# Designing a minibinder against a DUF4365 domain-containing protein

The target, a DUF4365 domain-containing protein from Morganellaceae: MFFVQSKGTVSSFDETVKLSFPVKTIKYALLFNVPFFIFYTSIPSNETKYIWLQKYVEIHLNNKNQKWQQQESVTITFPEENDLSSNIEKVNELLTNHRATSQSLAFLKVYEELVFHARNVLSGEFGVGHTCVIYCYKLVKLNWLINYLASNTCVNIERMSIFNMKDAFEEIASTNIIDNENRNVITEQLKLLSELKQIIISTESREELGCENYGLFPF

The starting binder, 65 residues long: SDRELIERVPLESGRGTGEIEVFRTRDGDDFGFFFPPDSDDPELLLRALRIIFSITPRLYRELYS

Computed backbone of the complex, before any changes:
């Protein structure tokens, strides 16, 4: 199943297609586990530009400006190659494979929340370590995806341990102290996860822009 | 919540049937489409996308008339 929010214009599209879009509608769409698209149609030229809204939020909004949720609207920039009529089969492949892409987007969302709270722990808010433990458990549920990404890249998977990072956060929260060992474990693990994030963003951005790297994810 | 169902577009493939629900937005300026079938049938999904693409200009022309 999927949802489309349509927008229309009486103007022809130029080279750069932009749409001001309400933040409240984005927040509403993010409550669903259903793929949510924005289709922007030029009536005179019979052209439709598209984005997958959940993917756009994680790759282009959360990655660039985490404060976008405080705005009344955001400007959506449609990739030039995201013309629906010439990519309808590619959009259909995205819908068919959405579960695999949704795991990658779940990773990005969980990672951003973990980093936000981890910065608070590292700055002295040690009780926030209990929140970081929760997000570490959410990453463990994505362990198949994490291992797949790490094995297909230059990331040193032998040094990756989400459980060691979880234990560091739990000790900091329980003792209200951060020692150098626990600080170093957290910093190293977040760096390794950041490398995975950059791979996901690079791959999904190229696919959204019409790059043919979809087969890098076996799901 | 604040959208109005205006049209249902039935469709089928060799493996199943479905229906596109067409909504008018609360402000009346735009449309929404929902494809409820929890199906991974590529033919059915493709037909849904093609229908949405083909009817959208008509819906806006009728709205602006």
């Amino acid at each position: 199943m999927f949802f489309v929010q349509s927008k229309g214009t009486v103007s022809s599209f130029d080279e750069t297609v932009k749409l001001s879009f309400p933040v409240k509608t984005i927040k509403y769409a993010l409550l669903f586990n259903v793929p949510f698209f924005i289709f922007y149609t030029s009536i005179p030229s019979n052209e439709t530009k598209y984005i997958w809204l959940q993917k756009y939020v994680e790759i282009h909004l959360n990655n660039k400006n985490q404060k976008w949720q405080q705005q009344e609207s955001v400007t959506i920039t449609f990739p030039e190659e995201n013309d629906l009529s010439s990519n309808i089969e590619k959009v259909n492949e995205l819908l068919t494979n959405h579960r695999a892409t949704s795991q990658s987007l779940a990773f990005l969302k969980v990672y951003e929340e973990l980093v936000f709270h981890a910065r608070n722990v590292l700055s002295g808010e040690f009780g926030v370590g209990h929140t970081c433990v929760i997000y570490c458990y959410k990453l463990v549920k994505l362990n198949w995806l994490i291992n797949y990404l790490a094995s297909n890249t230059c990331v040193n998977i032998e040094r990756m341990s989400i459980f060691n990072m979880k234990d560091a956060f739990e000790e900091i929260a329980s003792t209200n102290i951060i020692d150098n060992e626990n600080r170093n474990v957290i910093t190293e693990q977040l760096k390794l996860l950041s490398e995975l994030k950059q791979i996901i963003i690079s791959t999904e951005s190229r696919e959204e822009l019409g790059c043919e790297n979809y087969g890098l994810f076996p799901f | 919540s604040d959208r109005e169902l205006i049209e249902r577009v039935p469709l089928e493939s060799g493996r199943g049937t479905g229906e596109i629900e067409v909504f008018r937005t609360r402000d009346g300026d735009d449309f929404g489409f929902f494809f409820p079938p929890d199906s991974d049938d590529p033919e059915l999904l493709l037909r849904a996308l093609r229908i949405i693409f083909s009817i959208t200009p008509r819906l806006y022309r009728e709205l602006y008339s």

The site has two parts. The target's N-terminal strand, around Phe2 to Ser6, pairs with the binder's third strand. Beside it, the binder's helix lies across a surface running from target Val10 and Ile43 to the target helix bearing Ile88, Asn92 and Leu95.

All structures and binding outcomes here come from computation, not from experiment. Each variant is compared with the reference, the best design up to that point, and mutations always name binder residues.

1. What does Leu46Val do in the binder's helix? Predicted affinity falls. Leu46 packs against target Ile88, Glu89 and Asn92, and its backbone hydrogen-bonds to Asn92. Valine loses the Glu89 contact and that bond, and binder Pro42 loses its own bond to Asn92. The shorter, branched side chain probably seats this end of the helix less well.

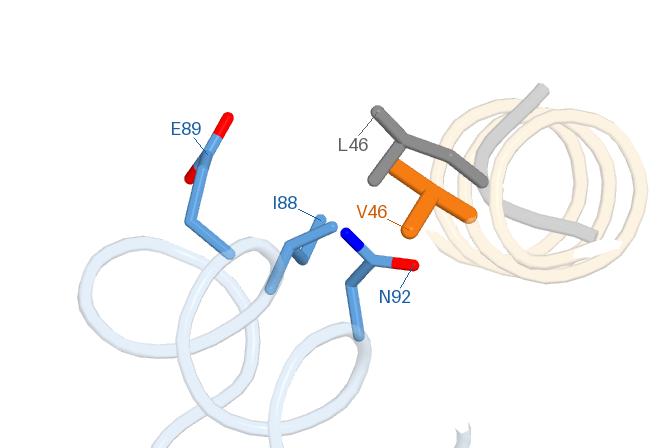
Leu46Val beside target Ile88, Glu89 and Asn92, with the old side chain gray, the new one orange and target residues blue. These views use one predicted model apiece and draw its polar contacts as dashes; a bond that most other predictions lack is treated as absent in the text.

2. How do Ser1Asn and Phe35Met fare together? Predicted binding is essentially unchanged. Binder position 1 has no steady target contact either way. On the pairing strand, Met35 keeps both the backbone bond and the packing that Phe35 makes with target Phe2, so a flexible hydrophobic chain seems an adequate substitute. Neither mutation is kept.

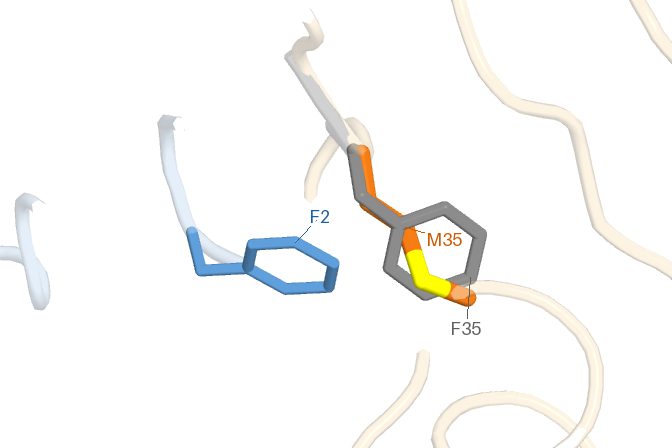
Phe35Met next to target Phe2.

3. What follows from Thr56Val with Tyr60Thr, both in the helix? Predicted binding is reduced. Val56 packs on target Thr41 as threonine does. Tyr60, however, hydrogen-bonds to the target backbone at Ser6, Lys7 and Gly8 and to the Ser6 side chain, whereas Thr60 only packs on target Thr41 and Ile43. The loss of tyrosine's reach is the likelier cause, though the two mutations are not separated here.

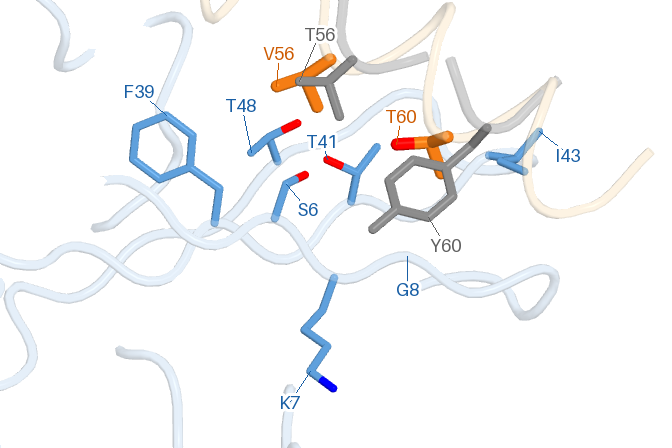
Tyr60Thr and Thr56Val among target Ser6, Lys7, Gly8, Thr41 and Ile43.

4. What happens with Phe33Asp, in the middle of the pairing strand? Predicted affinity falls sharply. Aspartate keeps the backbone bond to target Val4 but no longer packs against it, and binder Phe35 loses its backbone bond to target Phe2. A small, charged group is probably a poor cover for this hydrophobic spot.

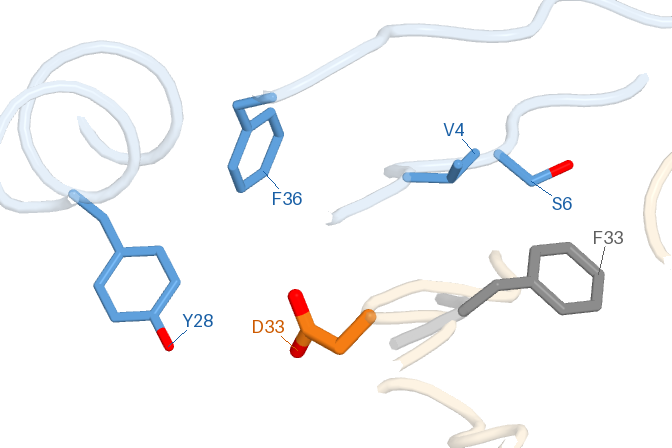
Phe33Asp with target Val4, Ser6, Tyr28 and Phe36.

5. What is the effect of Pro57Lys in the helix? Predicted affinity rises. Proline only grazes target Asn46, and lysine merely brushes target Thr41, Ile43, Asn46 and Thr48, so direct contacts explain little. Elsewhere, binder Pro42 gains packing on target Thr96 and binder Phe53 on target Ile88, while binder Thr56 loses a contact and Tyr60 trades a hydrogen bond for packing. Removing a proline may let the helix settle better. This variant becomes the reference.

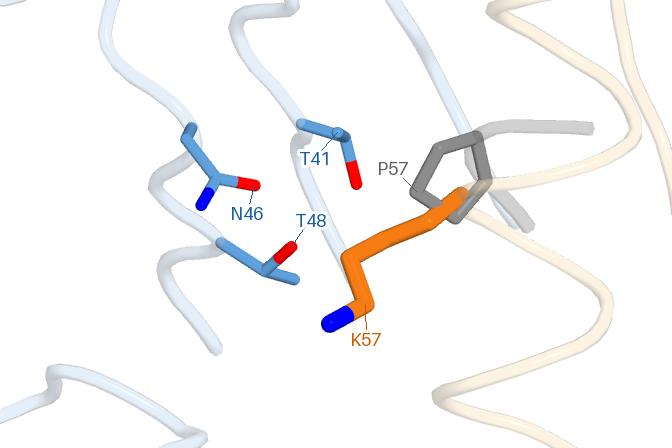
Pro57Lys near target Thr41, Asn46 and Thr48.

6. How does the helix respond to Phe53Glu? Predicted binding stays about level. The phenyl ring packs on target Thr48, Leu84, Ser85 and Ile88, while glutamate keeps only Leu84 and Ser85. New hydrogen bonds, from binder Thr56 to target Ser6 and from binder Lys57 to the backbone of target Asn46, may offset the loss. The reference keeps Phe53.

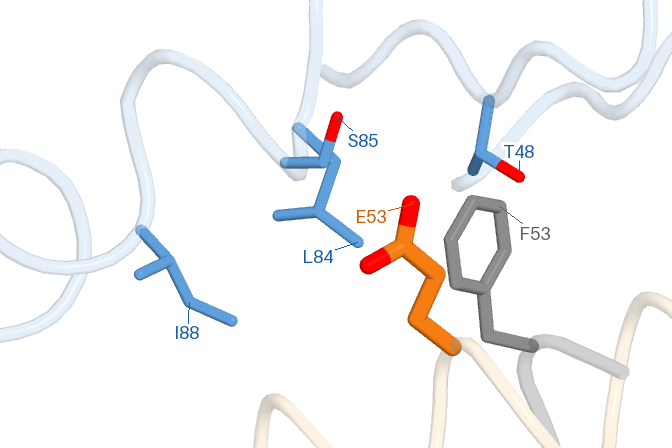
Phe53Glu facing target Thr48, Leu84, Ser85 and Ile88.

7. What about Leu46Trp? Predicted binding is greatly reduced. Tryptophan packs on target Ile88, Glu89 and Asn92, but the backbone bonds from binder positions 42 and 46 to Asn92 both disappear, just as with valine. Since a smaller and a larger residue both do worse, leucine's particular shape appears to hold the helix where those bonds can form.

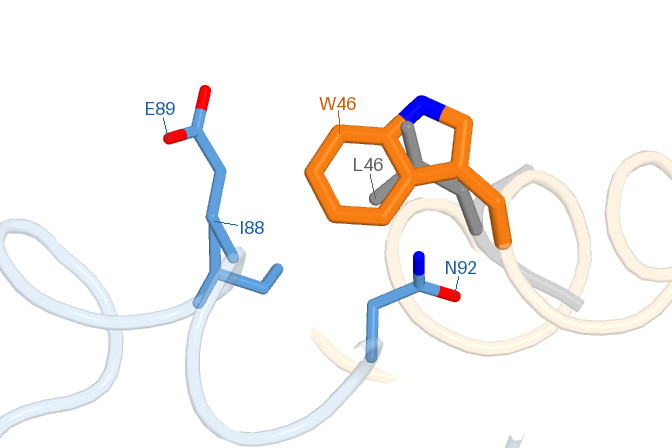
Leu46Trp against target Ile88, Glu89 and Asn92.

8. Where does Phe33Val lead? It brings a steep fall in predicted affinity. Valine suits a strand and retains the backbone bond and packing with target Val4, but it does not reach target Ser6, which Phe33 touches in this reference. Binder Ala48 also loses its packing on target Phe2. Hydrophobic character alone is apparently not enough without the ring's bulk.

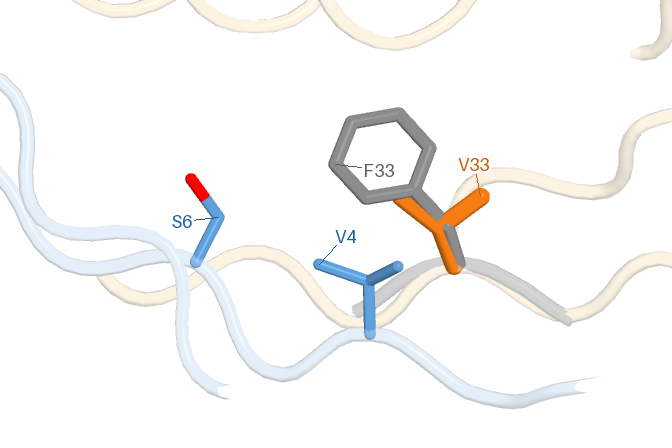
Phe33Val beside target Val4 and Ser6.

9. What does Tyr64His do at the far end of the helix? Predicted affinity drops. Tyr64 hydrogen-bonds to the backbone of target Gly8 and Thr9 and packs on both, as well as on target Val10 and Ile43. Histidine retains only the last two contacts, probably because it is too short to reach the backbone.

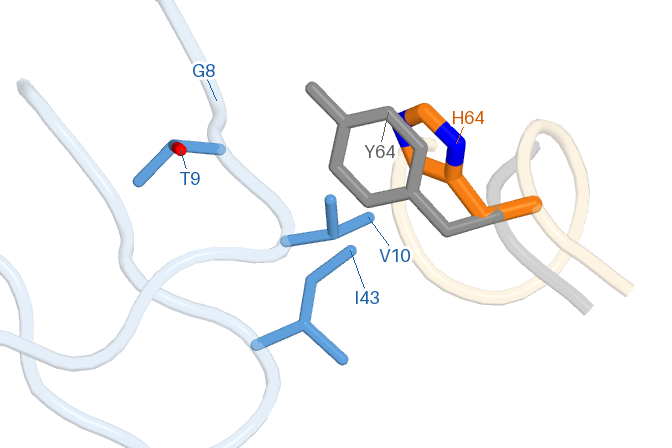
Tyr64His with target Gly8, Thr9, Val10 and Ile43.

10. How do the helix neighbors Ala48Met and Leu49Ile fare? Together they reduce predicted binding severely. Met48 packs on target Phe2, as alanine does. Ile49 keeps leucine's contacts with target Ile88, Val91, Asn92 and Leu95 but loses Phe2, and binder Pro37, Pro42 and Phe53 each lose a contact. Extra bulk at 48 or altered branching at 49 could upset a close fit, and the pair does not tell us which.

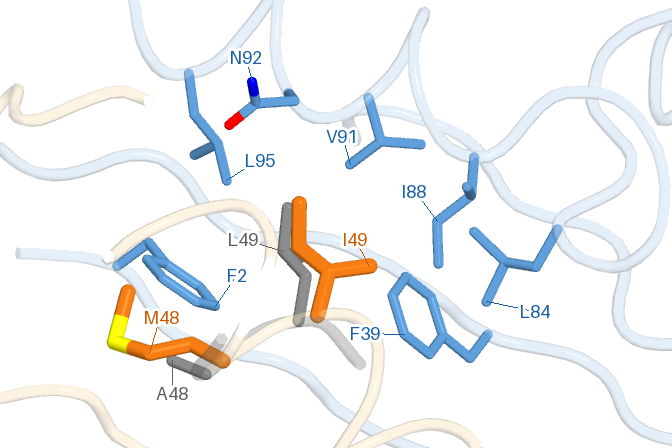
Leu49Ile and Ala48Met around target Phe2, Ile88, Val91, Asn92 and Leu95.

11. What comes of Phe35Lys with Thr56Lys? Predicted binding is far weaker, and the complex cannot be modelled with confidence. In the reference, Phe35 packs on target Phe2, and Thr56 lies in light contact with target Ser6, Phe39 and Thr41. Either lysine could put a charge in cramped, partly hydrophobic surroundings, but without a reliable structure this is conjecture.

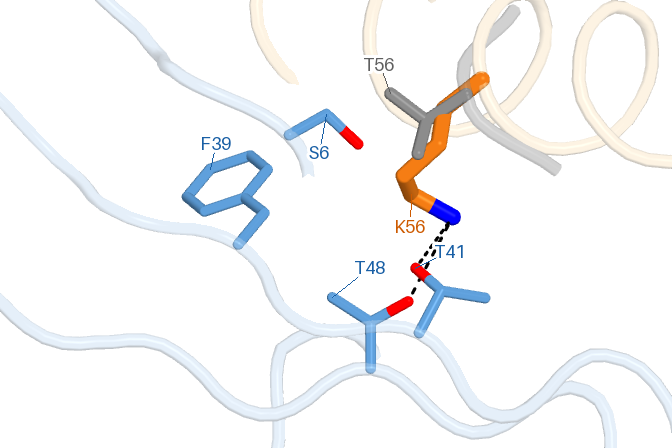
Thr56Lys with target Ser6, Phe39, Thr41 and Thr48.

12. What difference does Leu45Phe make, early in the helix? Predicted affinity hardly moves. Both side chains pack on target Phe2, and the ring finds no additional partner. The position seems to accept either large hydrophobic residue, and Leu45 stays.

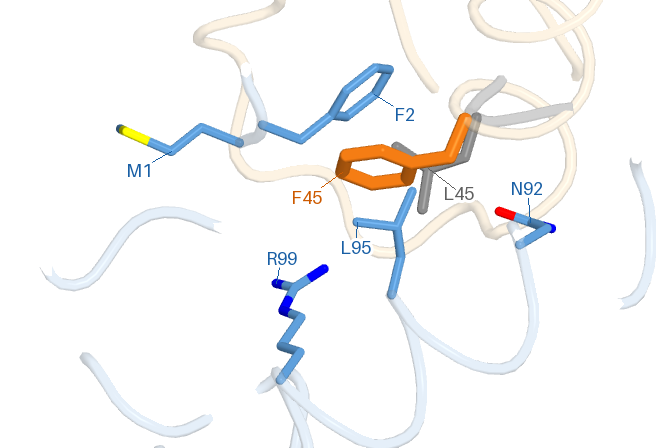
Leu45Phe near target Met1, Phe2, Asn92 and Leu95, with the old binder laid onto the new pose.

13. What happens when Gly32Leu in the strand accompanies Pro42Ser at the start of the helix? Predicted binding is improved. Glycine scarcely meets target Val4, whereas Leu32 packs on target Phe3, Gln5 and Phe36. Ser42 gives up proline's contact with target Thr96, but keeps the backbone bond to target Asn92 and adds another through its hydroxyl. Binder Leu45 also reaches target Leu95. Both the new packing and the new bond may contribute, and both mutations enter the reference.

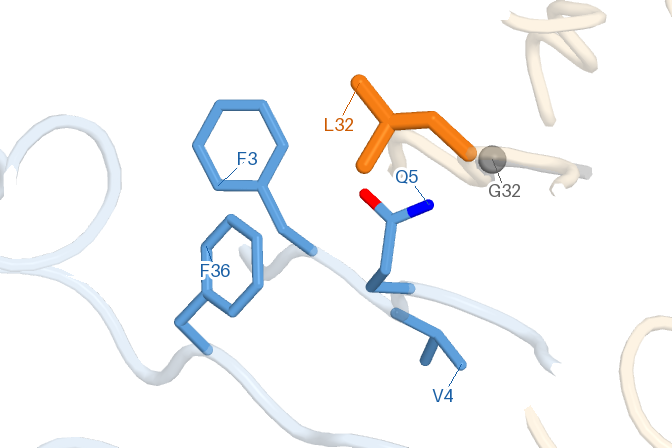
Gly32Leu against target Phe3, Val4, Gln5 and Phe36.

14. How does Phe53Glu behave in this reference? Predicted affinity falls a long way. As in variant 6, glutamate loses target Thr48 and Ile88. This time the strand contacts also shift: the backbone bond to target Ser6 passes from binder Phe31 to Asp30, and the salt bridge to target Lys7 from binder Asp30 to Asp29. The cost of losing the ring evidently depends on the rest of the design, perhaps on whether other contacts can compensate.

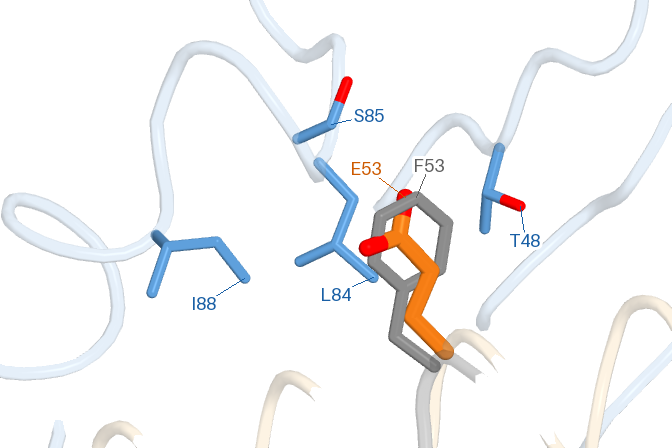
Phe53Glu with target Thr48, Leu84, Ser85 and Ile88.

15. What does Phe33Ser do to the strand? Predicted binding is reduced. Serine touches target Phe3 but loses the backbone bond to target Val4 and the packing on Val4 and Ser6. Neighboring contacts shift as in variant 14. Charged, hydrophobic and polar replacements have all done worse here, which suggests that the large ring itself matters.

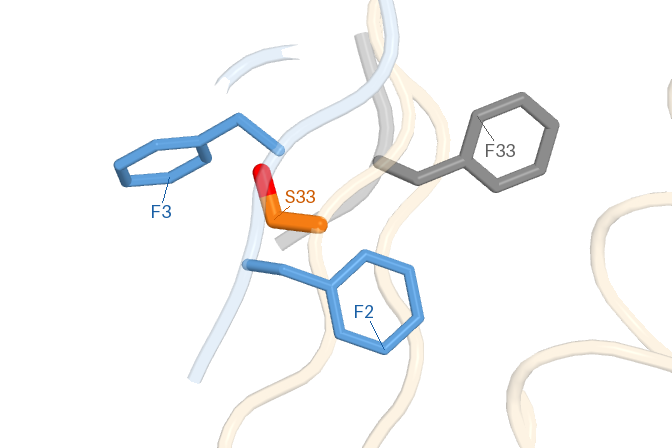
Phe33Ser near target Phe2 and Phe3, with the old binder laid onto the new pose.

16. What results from Asp29Glu, in the loop before the strand, with Tyr64Phe? Predicted affinity declines. Asp29 hardly contacts the target, while Glu29 bonds to target Gln5 and takes over the salt bridge to target Lys7 from binder Asp30. Phe64 packs on target Val10, Ile43 and Pro44 but has no hydroxyl to bond with the backbone of target Gly8 and Thr9. That loss echoes the histidine result, although Glu29 may share responsibility.

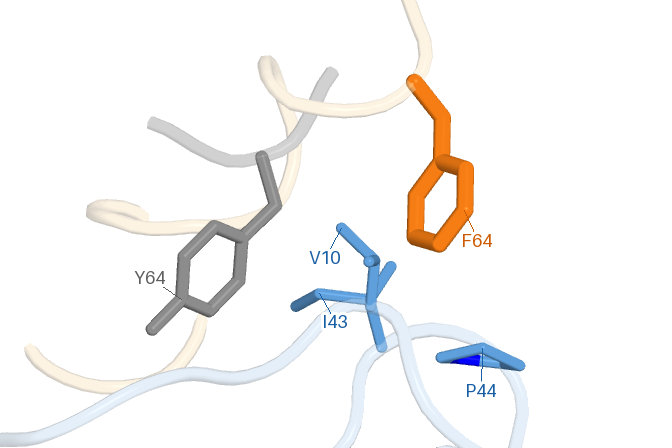
Tyr64Phe beside target Val10, Ile43 and Pro44, with the old binder laid onto the new pose.

17. What does Thr56Val do alone? Predicted binding is much the same. Valine cannot make threonine's hydrogen bond to target Ser6, but binder Tyr60 gains one to that residue, which may compensate. This supports Tyr60Thr as the main cost in variant 3, although the reference differs. Thr56 stays.

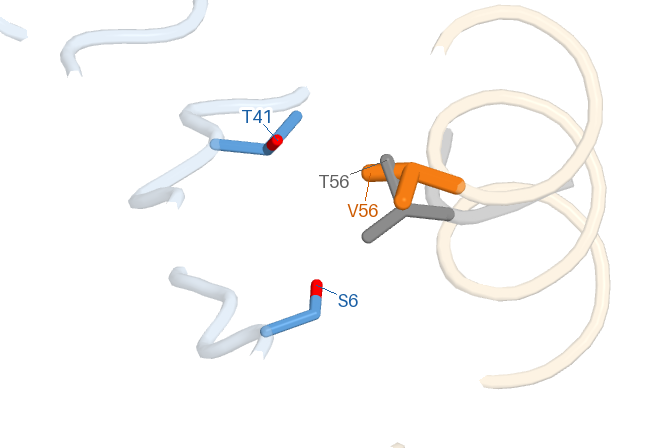
Thr56Val near target Ser6 and Thr41.

The best design overall is variant 13, which carries Gly32Leu, Pro42Ser and Pro57Lys. It has a confidently modelled interface and better predicted binding than the start.

Its sequence: SDRELIERVPLESGRGTGEIEVFRTRDGDDFLFFFPPDSDDSELLLRALRIIFSITKRLYRELYS

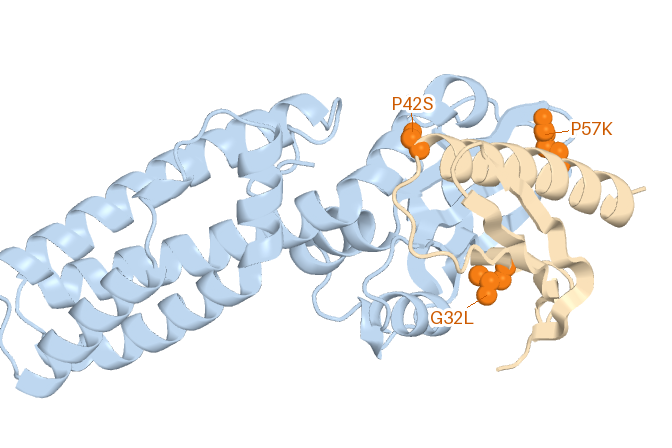
The final complex, with the target pale blue, the binder pale orange and the side chains that differ from the start as orange spheres.

What does this target want from a binder? The predictions favor a strand that pairs with the target's N-terminal backbone and covers it with hydrophobic side chains. Binder position 33 needs its phenylalanine over target Val4, while position 35 accepts phenylalanine or methionine against target Phe2. Leu32, reaching target Phe3 and Phe36, is favored together with Ser42, which bonds to target Asn92.

Along the binder's helix, the predictions favor leucine at 46, the pair Ala48 and Leu49, and leucine or phenylalanine at 45, packed around target Phe2 and the helix bearing Ile88 and Asn92. Phenylalanine is the safer choice at 53, lysine is preferred to proline at 57, and 56 takes threonine or valine. Tyrosines at 60 and 64 are favored, probably because they both pack on target Ile43 and hydrogen-bond to the target backbone between Ser6 and Thr9.

The predictions argue against shrinking binder position 33, making 46 smaller or larger, placing glutamate at 53, introducing lysines at 35 and 56 together, and giving up either tyrosine's reach to the target backbone.